User: The target is the bacterial ribonuclease VapC44: MRALLDVNVLLALLDRDHVDHERARAWITGQIERGWASCAITQNGFVRVISQPRYPSPISVAHAIDLLARATHTRYHEFWSCTVSILDSKVIDRSRLHSPKQVTDAYLLALAVAHDGRFVTFDQSIALTAVPGATKQHLATL

The starting minibinder is: MSLREEILKAFDEVQESIKGDFLDVLEIYINAEADPFLDIAEDQVEYLEGKAKSKKSKKKLEKLKKLVEKYKKEIQ

Co-folded model of the target and the binder:
Amino acid sequence: MRALLDVNVLLALLDRDHVDHERARAWITGQIERGWASCAITQNGFVRVISQPRYPSPISVAHAIDLLARATHTRYHEFWSCTVSILDSKVIDRSRLHSPKQVTDAYLLALAVAHDGRFVTFDQSIALTAVPGATKQHLATL
Amino acid sequence: MSLREEILKAFDEVQESIKGDFLDVLEIYINAEADPFLDIAEDQVEYLEGKAKSKKSKKKLEKLKKLVEKYKKEIQ
């Protein structure tokens, strides 16, 4: 199953000084043949986060875009259009979302389910029940 | 120095000649199986072909391409 990488996984992979760099790298090298994915949310999120002044070793917006463009230039990468909506009750069960921080994670999990893939994140608190059709196989936590 | 290490150094030389400070994306995959390293190296050569504009950067790119082709033959 192709892996939609959360922003926190992209940060760990592409910043060699990231505390989780070795964990993310070990995971991707064992999984690379299954492929990985990004979407507009994870691409924009990566660029915004790594270019923040408070990020430990920030890079410019232009550099972050170039870095991600290079990383996605491989046959192992697929871009996923954001074809699902959190406004659709068949995609997201809003009664299961209890905080603002769950919103993007639930959306990305739903996007991965729609593509028969996995959402991959360091976040241990992803709510599978917020996404109808999500099972344990649609989520990998590092 | 291994051929993989020569290839990584040749990538660094091309990237320096293009202007800009890039993180080494290929370091992520250095411990991968031989096929993933070759596949990603070939993909990155293609990416850099679109970036190499000067006579100097094109010359470094040709050196890199020869090393990658040599590696491809060695693992077959």
């Amino acid at each position: 199953m192709r892996a939609l990488l959360d922003v926190n996984v992209l940060l760990a992979l592409l910043d060699r000084d990231h505390v989780d760099h070795e964990r993310a790298r070990a995971w991707i090298t064992g999984q690379i043949e299954r492929g990985w994915a990004s979407c507009a949310i994870t691409q924009n999120g990566f660029v915004r986060v790594i270019s923040q002044p408070r990020y430990p070793s920030p890079i410019s917006v232009a550099h972050a875009i170039d870095l991600l463009a290079r990383a996605t230039h491989t046959r192992y990468h697929e871009f996923w259009s954001c074809t699902v909506s959190i406004l659709d009750s068949k995609v997201i069960d809003r009664s299961r979302l209890h905080s603002p921080k769950q919103v993007t994670d639930a959306y990305l999990l739903a996007l991965a389910v729609a593509h028969d893939g996995r959402f991959v994140t360091f976040d241990q608190s992803i709510a599978l029940t917020a996404v109808p059709g999500a099972t344990k196989q649609h989520l990998a936590t590092l | 120095m291994s051929l993989r290490e020569e290839i990584l150094k040749a990538f660094d030389e091309v990237q320096e000649s293009i202007k800009g400070d890039f993180l080494d994306v290929l370091e992520i995959y250095i411990n991968a199986e031989a096929d993933p390293f070759l596949d990603i190296a070939e993909d990155q050569v293609e990416y850099l072909e679109g970036k190499a504009k000067s006579k100097k950067s094109k010359k470094k790119l040709e050196k890199l391409k020869k090393l990658v082709e040599k590696y491809k033959k060695e693992i077959q």

Where does it sit?

Model: On a mostly helical target surface that includes Leu13, Ile32 and Arg70, plus the loop from His73 to Tyr76. Every structure and outcome here is computed, with no lab measurement behind it.

User: Binder Leu23 rests against target Leu67 and makes a backbone hydrogen bond with Arg70. Does L23S do anything to binding?

Model: Yes, it greatly strengthens predicted binding, and this candidate becomes the incumbent. Ser23 only grazes target Arg16, Leu67 and Arg70, so new contacts don't explain the gain. A small polar residue may suit this binder loop better.

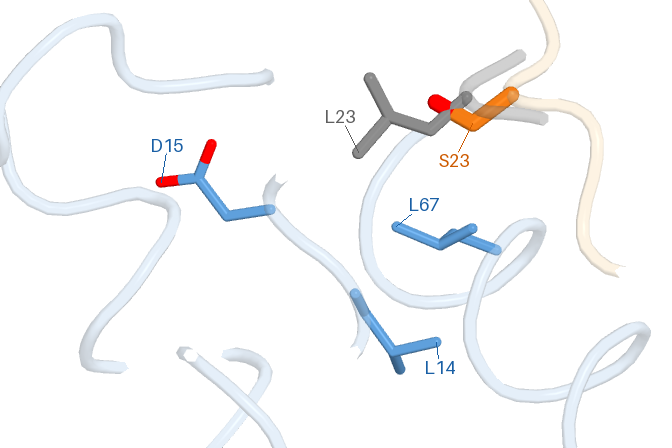
L23S near target Leu14, Asp15 and Leu67, with the old side chain gray, the new one orange and target residues blue. Only one of the repeated predictions is pictured each time, with dashes for its possible hydrogen bonds; the discussion ignores those that don't recur across predictions.

User: Binder Ile40 contacts target Ile32 and Tyr76. Would I regret ordering I40F?

Model: Probably; predicted binding gets far worse. No reliable placement emerges, perhaps because the ring is too bulky for this spot.

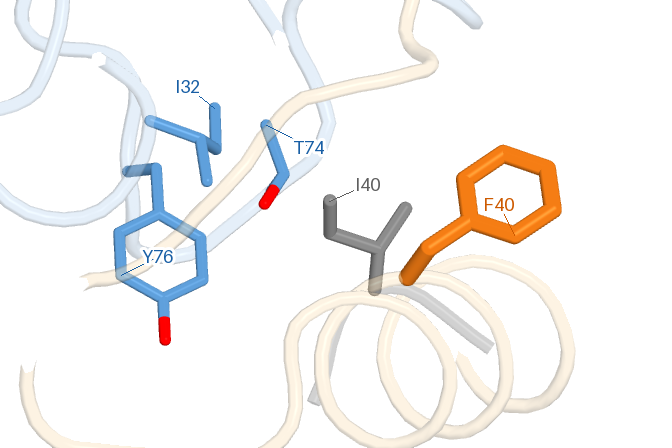
I40F overlaid on the earlier pose, with target Ile32, Thr74 and Tyr76.

User: Binder Phe11 grazes target Arg70, while binder Tyr47 lies against Ala69, Arg70 and His73. Does binding rise after F11I with Y47F?

Model: No, it is predicted to fall sharply. There is no trustworthy pose to interpret, and this pair alone can't separate the mutations' effects.

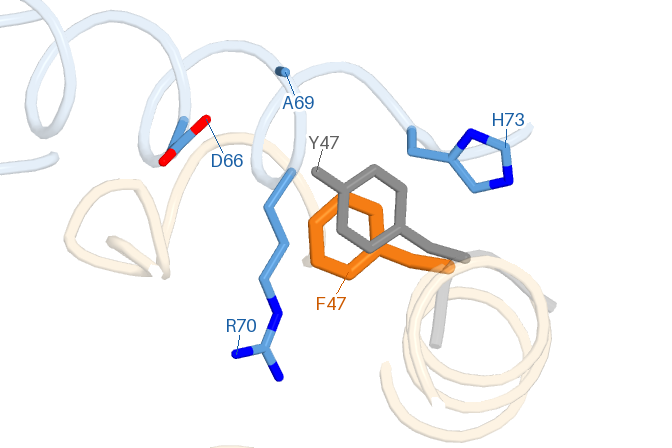
Y47F overlaid on the earlier pose, with target Asp66, Ala69, Arg70 and His73.

User: Binder Ile28 touches target Leu13 and Arg25. Would I28Q make a stronger or weaker candidate?

Model: Much weaker, the prediction suggests. Gln28 reaches both residues, but its polar amide probably makes a poor partner for leucine.

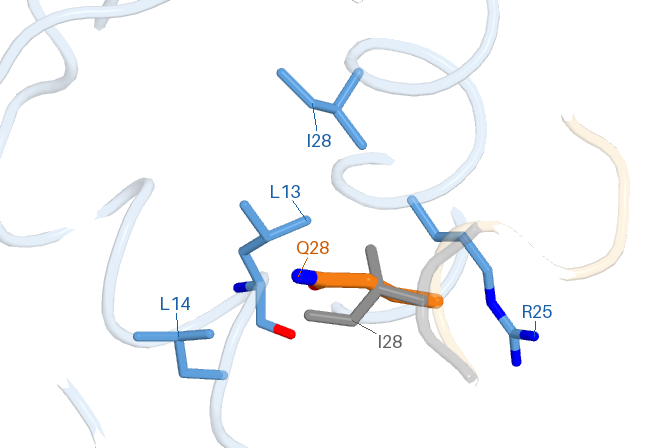
I28Q with target Leu13, Leu14, Arg25 and Ile28.

User: Does I28T, replacing that same isoleucine, affect binding at all?

Model: Yes, it greatly weakens modelled binding. Thr28 keeps target Arg25 but loses Leu13. Both substitutions suggest a need for nonpolar bulk here.

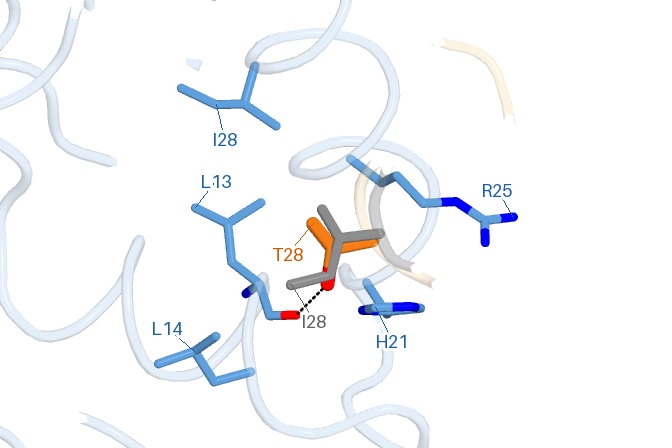
I28T with target Leu13, Leu14, His21, Arg25 and Ile28.

User: Binder Asp35 has no consistent target contact, and Tyr47 still meets target Ala69, Arg70 and His73. Would I regret D35K with Y47F?

Model: No, predicted binding improves, and both mutations join the incumbent. Phe47 keeps the ring's contacts, and binder Ser23 gains a backbone hydrogen bond with target Arg70. Lys35 sits near the like-charged target Arg75, which hardly explains a gain. Neither mutation earns sole credit, though F11I now looks the likelier cause of the earlier drop.

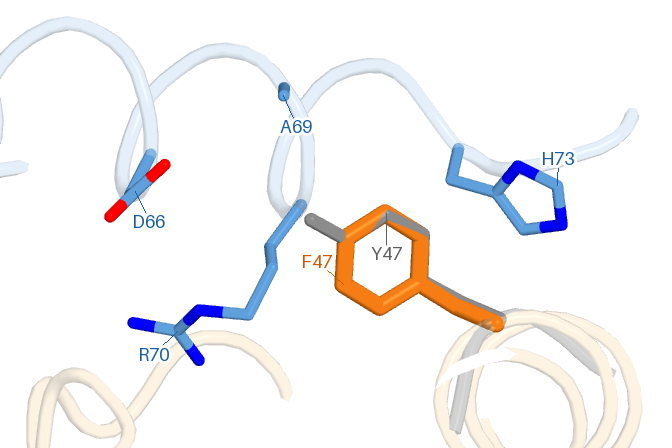
Y47F with target Asp66, Ala69, Arg70 and His73.

User: Binder Asp21 only brushes target His63. Determine whether binding rises after D21T.

Model: Yes, it rises in the prediction, so Thr21 is carried forward. It merely skims target Asp66 and Arg70, but binder Gln15 now settles against Arg70, so the benefit may be indirect.

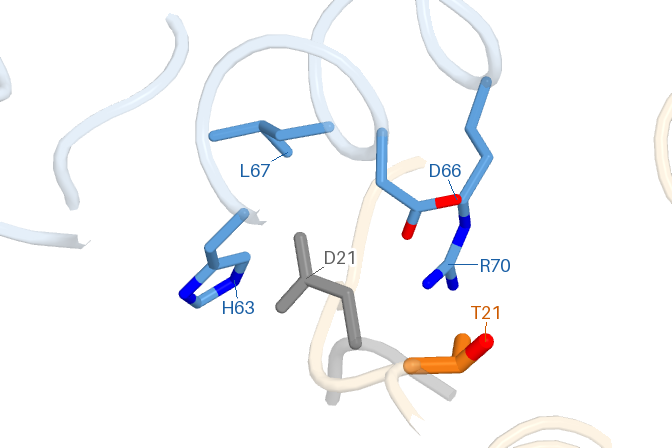
D21T with target His63, Asp66, Leu67 and Arg70.

User: Binder Pro36 and Ile40 both touch target Ile32 and Tyr76, and the proline also meets Glu33. Is P36S with I40F stronger or weaker?

Model: Far weaker, as modelled. Ser36 keeps only target Tyr76, and Phe40 moves to Thr74. Both leave Ile32, so lost hydrophobic packing is a plausible cause, and I40F already fares badly alone.

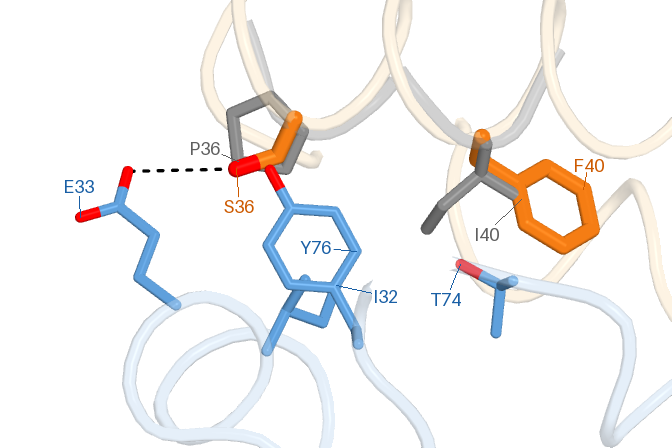
P36S and I40F with target Ile32, Glu33, Thr74 and Tyr76.

User: Binder Gln15 leans on target Arg70 and hydrogen-bonds to it. Does Q15T change binding?

Model: Yes, it weakens predicted binding. Thr15 scarcely reaches Arg70 and is probably too short to keep the bond.

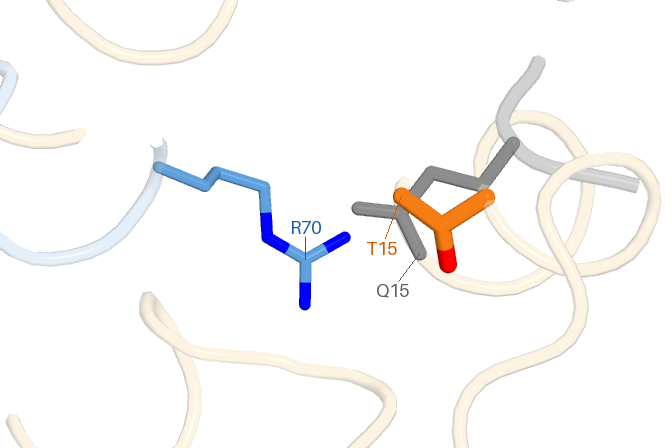
Q15T with target Arg70.

User: Binder Phe47 covers target Ala69, Arg70 and His73. Is F47E an order I'd regret?

Model: Probably; computed binding gets much worse. Glu47 retains only His73, suggesting that a charged side chain can't replace the ring's broad surface, even beside an arginine.

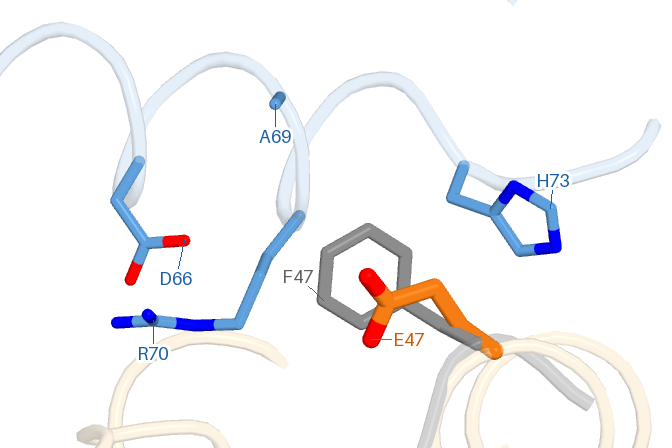
F47E with target Asp66, Ala69, Arg70 and His73.

User: Binder Pro36 nestles against target Ile32, Glu33 and Tyr76. Does binding rise with P36Q?

Model: No, it is expected to fall steeply. Gln36 adds a hydrogen bond to target Glu33 but leaves Tyr76, and binder Ile40 loses target Ile32. Proline's compact fit seems to matter more than the extra bond.

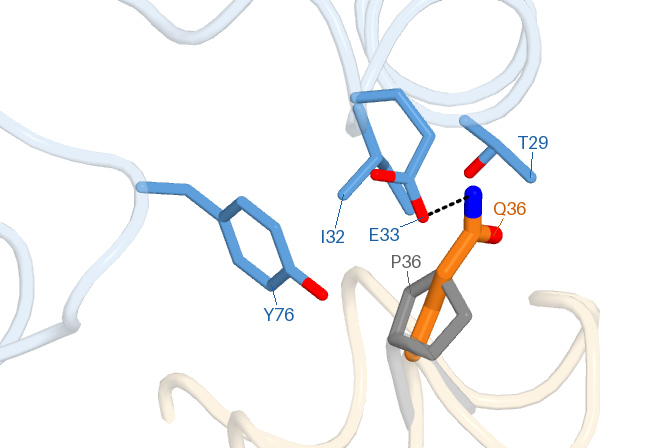
P36Q with target Thr29, Ile32, Glu33 and Tyr76.

User: Binder Gly20 makes marginal contact with target Asp66. Would G20R be stronger or weaker?

Model: Much weaker, by the prediction. Arg20 just brushes target His63, and binder Gln15 loses its hydrogen bond to target Arg70. The loop may need glycine's backbone freedom.

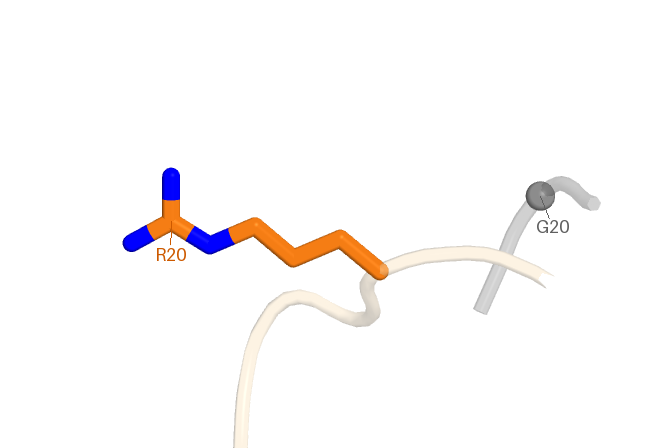
G20R, with the old binder overlaid on the new pose.

User: Binder Ser23 has a backbone hydrogen bond with target Arg70, which binder Phe47 touches along with Ala69 and His73. Does S23D with F47N do anything?

Model: Yes, it severely weakens predicted binding. Asp23 meets target Leu67 and forms a salt bridge with Arg70, while Asn47 keeps only Arg70. Losing the ring may outweigh the bridge, but the effects are entangled.

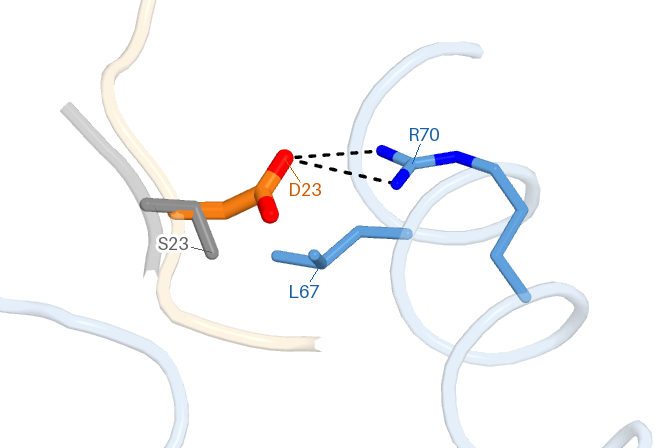
S23D with target Leu67 and Arg70, the old binder overlaid on the new pose.

User: Binder Glu42 and Asp43 form salt bridges with target Arg75. Asp43 also touches target His73 and hydrogen-bonds to Thr74 and the Arg75 backbone. Would I regret E42R with D43T?

Model: Probably; modelled binding is far worse. Arg42 finds no lasting partner, Thr43 keeps only His73, and the binder shifts. Dismantling the network around Arg75 is the likely cause, though neither mutation is tested alone.

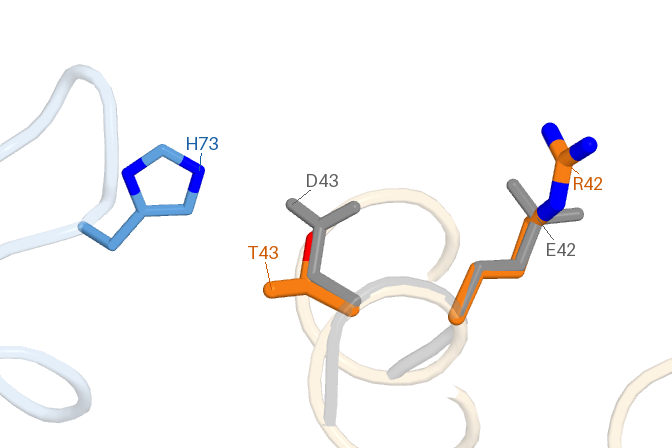
E42R and D43T with target His73, the old binder overlaid on the new pose.

User: Binder Asp39 lies against target Arg75 and Tyr76, with hydrogen bonds to both and a salt bridge to the arginine. Determine whether binding rises after D39E.

Model: No, predicted binding falls a long way. Glu39 keeps the same interactions, so they don't explain it. The longer side chain may nudge the binder, since its Gln15 stops resting on target Arg70.

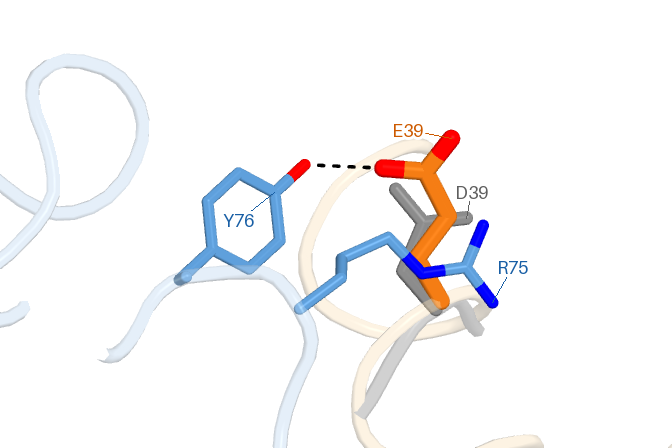
D39E with target Arg75 and Tyr76.

User: Would F47N alone, replacing the ring against target Ala69, Arg70 and His73, give a stronger or weaker candidate?

Model: Far weaker, the prediction indicates. Asn47 touches only target Arg70, and binder Gln15 loses its hold on that residue. As with glutamate, the missing aromatic surface probably accounts for it.

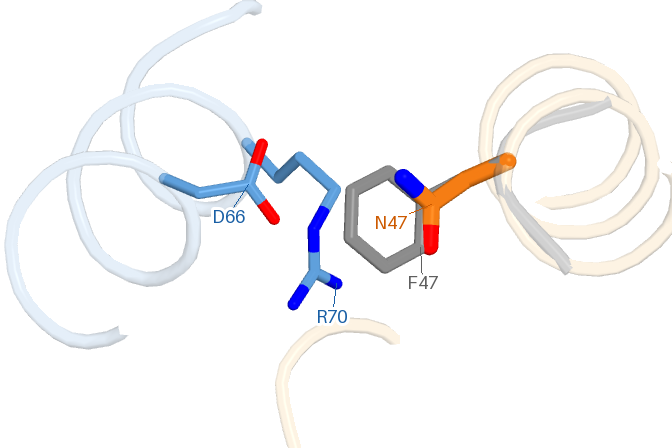
F47N with target Asp66 and Arg70, the old binder overlaid on the new pose.

User: Which candidate is best overall?

Model: The one carrying D21T, L23S, D35K and Y47F, which has a confidently modelled interface and is predicted to bind far better than the start: MSLREEILKAFDEVQESIKGTFSDVLEIYINAEAKPFLDIAEDQVEFLEGKAKSKKSKKKLEKLKKLVEKYKKEIQ

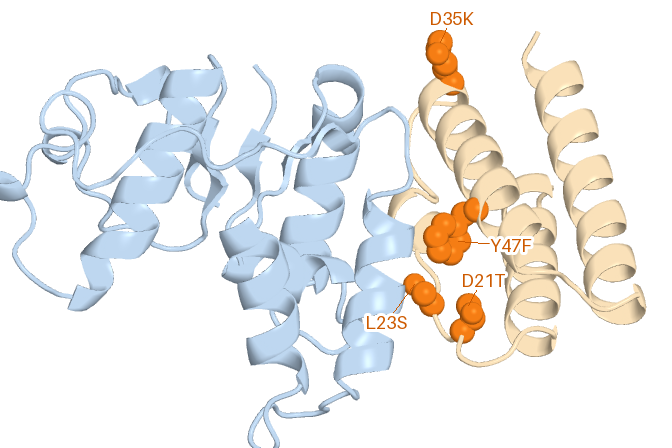
The final complex, with the target pale blue, the binder pale orange and side chains that differ from the start as orange spheres.

User: What does this target want from a binder?

Model: The predictions favor an aromatic ring at binder position 47, across target Ala69, Arg70 and His73. They also favor snug nonpolar side chains: binder Ile28 against target Leu13, and binder Pro36 and Ile40 against target Ile32 and Tyr76.

Around target Arg75, they favor the binder's acidic Asp39, Glu42 and Asp43, the latter two tested only together. Near target Arg70, they favor the reach of binder Gln15 and a loop of small, uncharged residues at positions 20, 21 and 23.

They argue against polar replacements at binder positions 28 and 36, losing the ring at 47, adding one at 40, or lengthening Asp39. An extra hydrogen bond or salt bridge appears a poor trade when packing is lost with it.